Researcher: The target is scorpine-like peptide Ev37 from Euscorpiops validus.

Target sequence: GLINEKKVQQYLDEKLPNGVVKGALKSLVHKAAKNQNLCAFNVDTVGMCDADCKRQGKAKGVCHGTKCKCDVELSYKK

Starting minibinder: GPTFDSLDELIAYARREHRRFMREFNRRNAGNPRKQRFMANVAGQGLEIWIRHARRSGESLKELLKLFRLLMDIFRFVAELME

Predicted structure:
Amino acid sequence: GLINEKKVQQYLDEKLPNGVVKGALKSLVHKAAKNQNLCAFNVDTVGMCDADCKRQGKAKGVCHGTKCKCDVELSYKK
Amino acid sequence: GPTFDSLDELIAYARREHRRFMREFNRRNAGNPRKQRFMANVAGQGLEIWIRHARRSGESLKELLKLFRLLMDIFRFVAELME
């Protein structure tokens, strides 16, 4: 990945006072690390979102904004 | 360091510092759009988190500036890890 999330989370804990800003930044960093360059404004230009979803056992991945969503085929289970 | 007569003046300063950081980061990472997009997302959203806090918290301009400087240190640390 692009960053070592554990090191960034430790740095946030050391540097920032407890409060709303620290909590929000920790959440932002976690989301960013989880979705590293998978999507840019509805675009999966390199297929990384789709590939990540298929690695998880899903049918495909589609970008909604910066968020990669995994679609499951909607059919009756057999 | 800088002093401010209003919250709006402090926020404008923070936006200028953020733009300066992003220009420098993007220059150093020319040819690497994945790194550029990642940092734009983190630093952009990080700045907006601070701005919302600055508008709502009631903290002094001095304390908000201190917090902003810590935020910029975090962005620099993240940039360093990506190198």
């Amino acid at each position: 990945g692009l960053i070592n999330e554990k090191k960034v989370q430790q740095y946030l804990d050391e540097k920032l006072p407890n409060g709303v800003v620290k909590g929000a930044l920790k959440s932002l960093v976690h989301k960013a690390a989880k979705n590293q360059n998978l999507c840019a404004f509805n675009v999966d230009t390199v297929g990384m979102c789709d590939a990540d979803c298929k690695r998880q056992g899903k049918a495909k991945g589609v970008c909604h904004g910066t968020k990669c969503k995994c679609d499951v085929e909607l059919s009756y289970k057999k | 360091g800088p002093t401010f007569d209003s919250l709006d003046e402090l926020i404008a300063y923070a936006r200028r510092e953020h733009r300066r950081f992003m220009r420098e980061f993007n220059r150093r990472n020319a040819g690497n759009p994945r790194k550029q997009r990642f940092m734009a997302n983190v630093a952009g959203q990080g700045l907006e988190i601070w701005i919302r806090h600055a508008r709502r918290s009631g903290e002094s301009l001095k304390e908000l500036l201190k917090l902003f400087r810590l935020l910029m240190d975090i962005f620099r640390f993240v940039a360093e890890l990506m190198e």

Modeller: All structures and binding outcomes here are computed predictions, not measurements.

Researcher: What does V42F do in the binder?

Modeller: It is predicted to improve binding slightly. Valine, on helix 2, only grazes the target's L28 and A32, whereas phenylalanine rests against L28 and V29. The larger side chain probably reaches this hydrophobic helix face more fully. This variant becomes the parent.

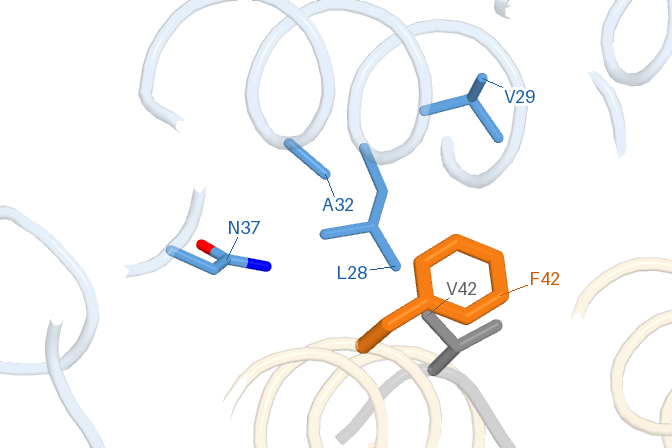
V42F, with the old side chain in gray, the new one in orange, and target residues L28, V29, A32 and N37 in blue. Dashes in these pictures mark polar contacts in a single prediction; only those that persist from model to model count as bonds in the text.

Researcher: How about Q45W with F77I?

Modeller: That variant ranks far worse than the parent. On helix 2, tryptophan keeps glutamine's contact with target L28 and adds L38, C39, A40 and M48, with a hydrogen bond to the L38 backbone. On helix 3, isoleucine keeps target Y11 but loses V8. The pose also shifts, so either mutation could be responsible.

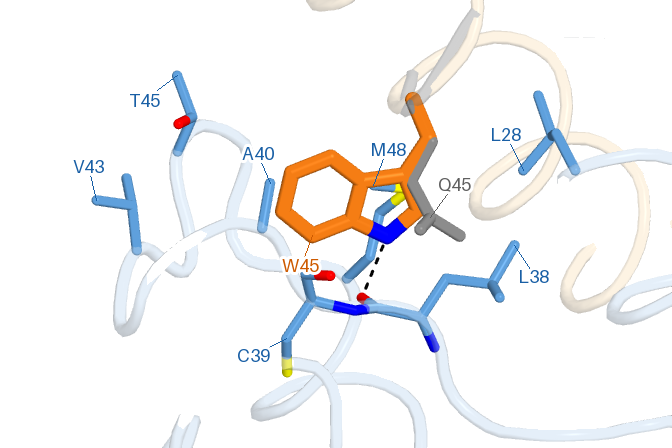
Q45W near target L28, L38, C39, A40 and M48, with the parent overlaid on the new pose.

Researcher: And F42T?

Modeller: It is expected to reduce affinity. Threonine gives up the ring's packing against target L28 and V29 and, like valine, merely brushes L28 and A32. Together, these variants suggest that position 42 needs hydrophobic bulk.

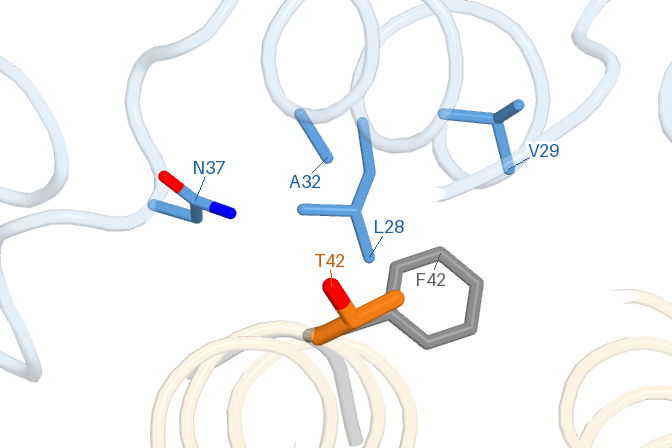
F42T beside target L28, V29, A32 and N37.

Researcher: What happens with A40R?

Modeller: Predicted binding is essentially unchanged, so alanine stays. Neither side chain at this helix 2 position makes a lasting contact with the target, which may be why the added charge matters little.

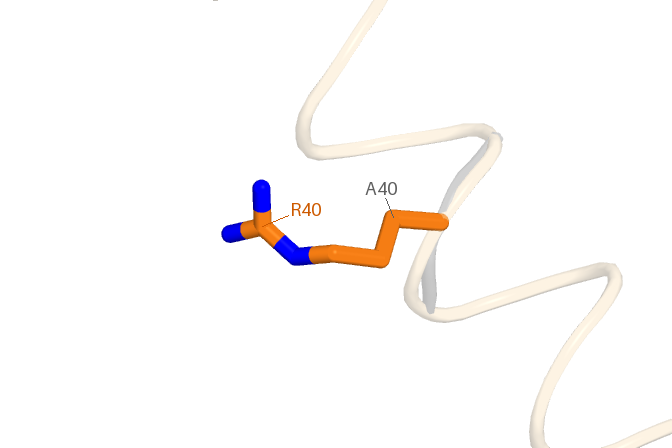
A40R, with the parent overlaid on the new pose and no target residue close enough to draw.

Researcher: What about F38I together with N41L?

Modeller: The pair is predicted to impair binding. Both sit on helix 2. Isoleucine retains target L2 and I3 but misses A32, which phenylalanine reaches. Leucine meets target N37, where asparagine has no steady partner. Losing the ring's reach is a plausible cost, though the two effects cannot be separated.

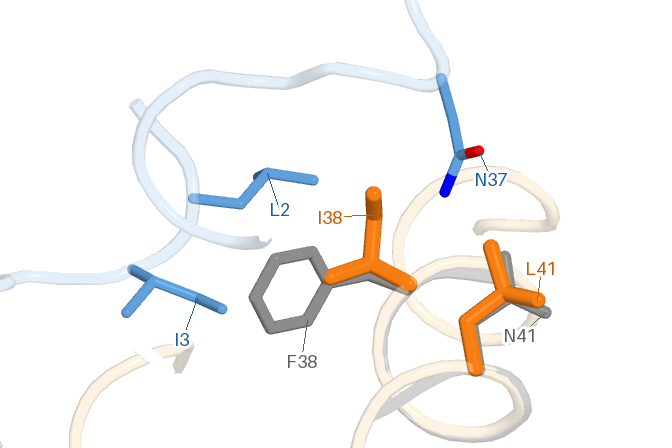
F38I and N41L near target L2, I3 and N37, with the parent overlaid on the new pose.

Researcher: How do D73L and L81H fare?

Modeller: This variant ranks better and becomes the parent, carrying both alongside F42. The contacts at these helix 3 positions don't explain why: residue 73 still skims target Y11, and residue 81 still lies against target K7. Elsewhere, binder I74 trades target L16 for K15, binder M82 loses target I3, and binder E83 gains a backbone hydrogen bond with target L2. Neither mutation can take the credit alone.

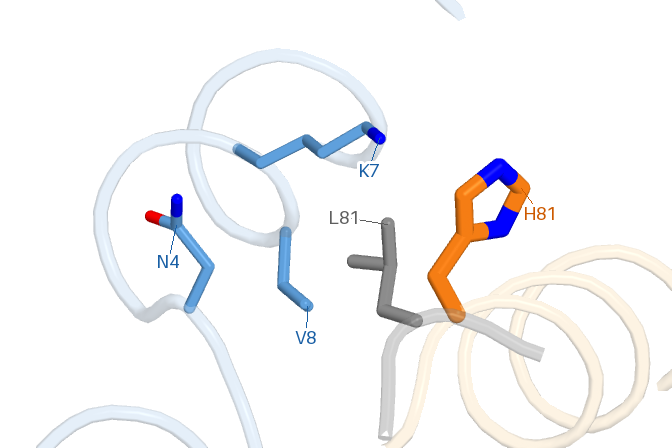
L81H beside target N4, K7 and V8.

Researcher: What does H53D do?

Modeller: It ranks about level with the parent and is not kept. Histidine and aspartate both touch target V21 from helix 2, so that contact apparently does not require a ring.

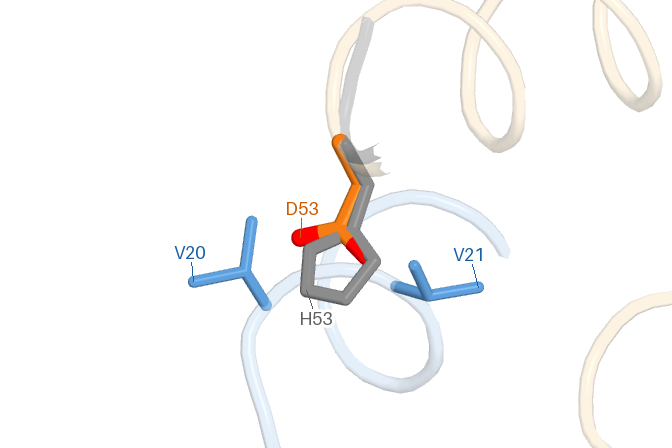
H53D near target V20 and V21, with the parent overlaid on the new pose.

Researcher: And V78F?

Modeller: The variant is predicted to bind far more weakly. Valine on helix 3 sits against target V8, and phenylalanine reaches I3 as well. However, binder F38 loses target L2 and N37, and binder I74 loses target K15. The ring may crowd a space suited to a small side chain, disturbing the surrounding packing.

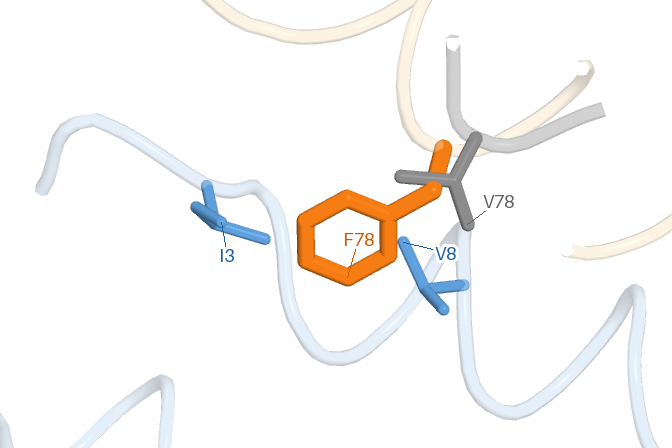
V78F beside target I3 and V8.

Researcher: What comes of I74F with E83N?

Modeller: Together they are expected to enhance affinity, and both pass into the parent. Isoleucine on helix 3 contacts target Y11, L12 and K15. Phenylalanine keeps Y11 and L12 and exchanges K15 for V8 and L25, plausibly filling a hydrophobic hollow between target helices. At the binder's C-terminus, asparagine preserves the backbone hydrogen bond with target L2, nestles against that residue and hydrogen-bonds to the G1 backbone. Either mutation, or both, could supply the gain.

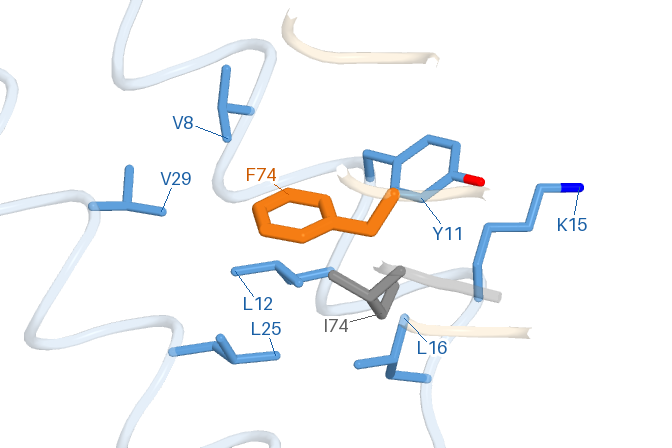
I74F among target V8, Y11, L12, K15 and L25.

Researcher: How about R37A and Q45E?

Modeller: Predicted affinity hardly moves, and the parent stands. On helix 2, residue 37 swaps a glancing contact with target N37 for packing against F41. Glutamate at 45 keeps target L28 and forms salt bridges with K31 and K67. Such charge pairs may barely repay the cost of shedding water, and binder L70 and V78 also lose hydrophobic contacts.

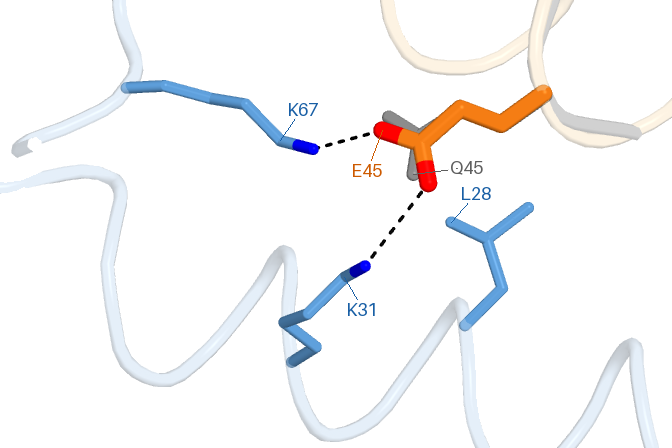
Q45E near target L28, K31 and K67, with the parent overlaid on the new pose.

Researcher: What is the effect of F74A?

Modeller: It ranks worse. Alanine retains only target Y11, giving up V8, L12 and L25, while binder F42, I49 and L70 also shed contacts. This suggests that a large hydrophobic residue at 74 supports the wider interface.

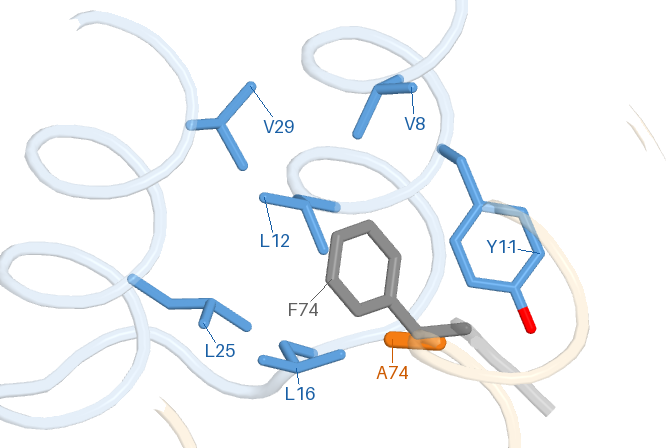
F74A among target V8, Y11, L12 and L25.

Researcher: And Q45Y with N83M?

Modeller: The variant is predicted to bind about as tightly as the parent, so neither is adopted. Tyrosine extends beyond target L28 to C39, A40 and F41, hydrogen-bonding to the backbones of A40 and V43. Methionine keeps only the backbone bond with target L2, and binder L70 and V78 lose contacts. Gains and losses may cancel, or each may matter little.

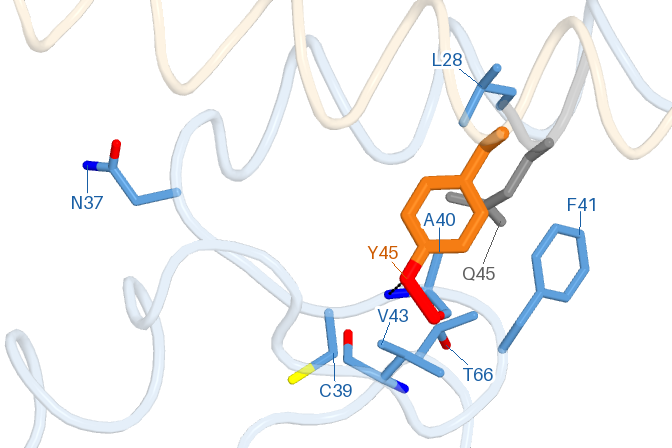
Q45Y beside target L28, C39, A40, F41 and V43.

Researcher: What if Q45E is paired with H81T?

Modeller: The ranking is much the same, leaving the parent in place. Glutamate keeps target L28 and adds a salt bridge with K31, while threonine scarcely reaches target K7, which histidine leans on. In neither pairing does a salt bridge from position 45 come with a net predicted benefit.

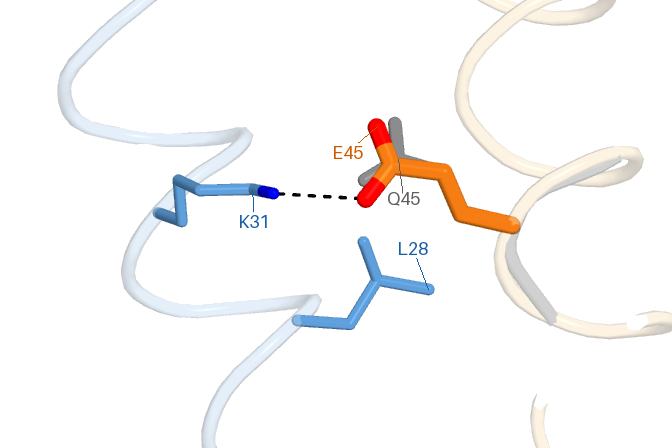
Q45E near target L28 and K31, with the parent overlaid on the new pose.

Researcher: What about N83Q?

Modeller: No real change in affinity is expected, and asparagine stays. Glutamine keeps the packing and backbone bond with target L2 but loses the hydrogen bond to G1, which therefore seems dispensable.

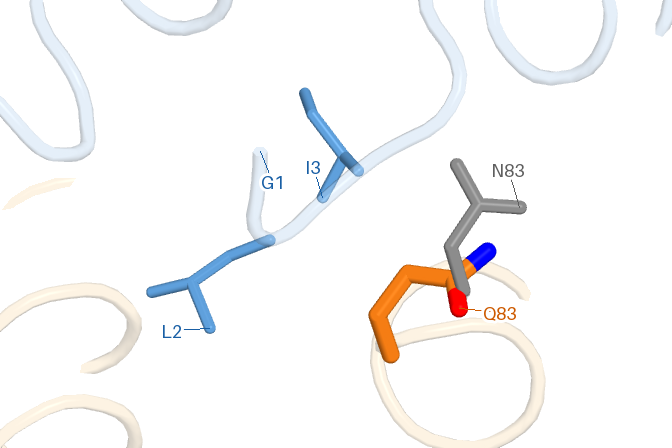
N83Q beside target G1, L2 and I3.

Researcher: Which design ranks best overall?

Modeller: The one carrying V42F, D73L, I74F, L81H and E83N. It ranks far better than the start, and its interface is predicted with confidence.

Its sequence: GPTFDSLDELIAYARREHRRFMREFNRRNAGNPRKQRFMANFAGQGLEIWIRHARRSGESLKELLKLFRLLMLFFRFVAEHMN

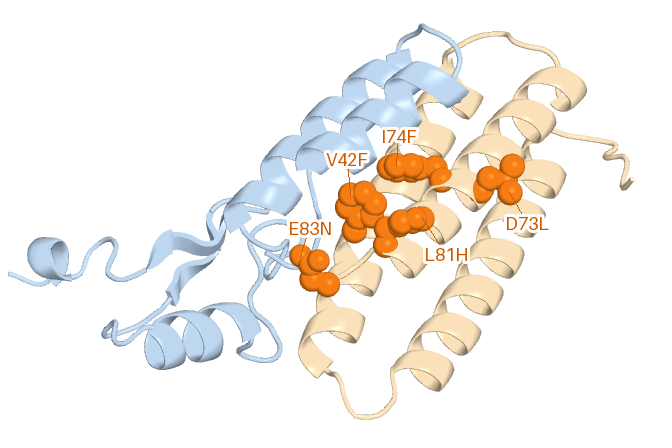
The final complex, with the target in pale blue, the binder in pale orange, and side chains that differ from the start as orange spheres.

Researcher: What does this target want from a binder?

Modeller: The predictions favor a broad hydrophobic face with well-placed aromatic rings. On binder helix 2, F38 covers target L2, I3 and A32, F42 covers L28, V29 and A32, and I49 lies against V21, A24, L25 and L28. On binder helix 3, F74 spans target V8, Y11, L12 and L25, with F77 and a compact V78 also meeting V8. The evidence for F38 and F77 comes from paired mutations, and for I49 from contacts alone. L73 and H81 are favored as a pair, and either asparagine or glutamine suits position 83 beside target L2.

The predictions argue against small residues at binder positions 42 and 74, a bulky ring at 78, and the pairs Q45W with F77I and F38I with N41L. Extra salt bridges or loop contacts from position 45 show no net advantage in these variants, so fitting side-chain size to the hydrophobic surface appears to matter more.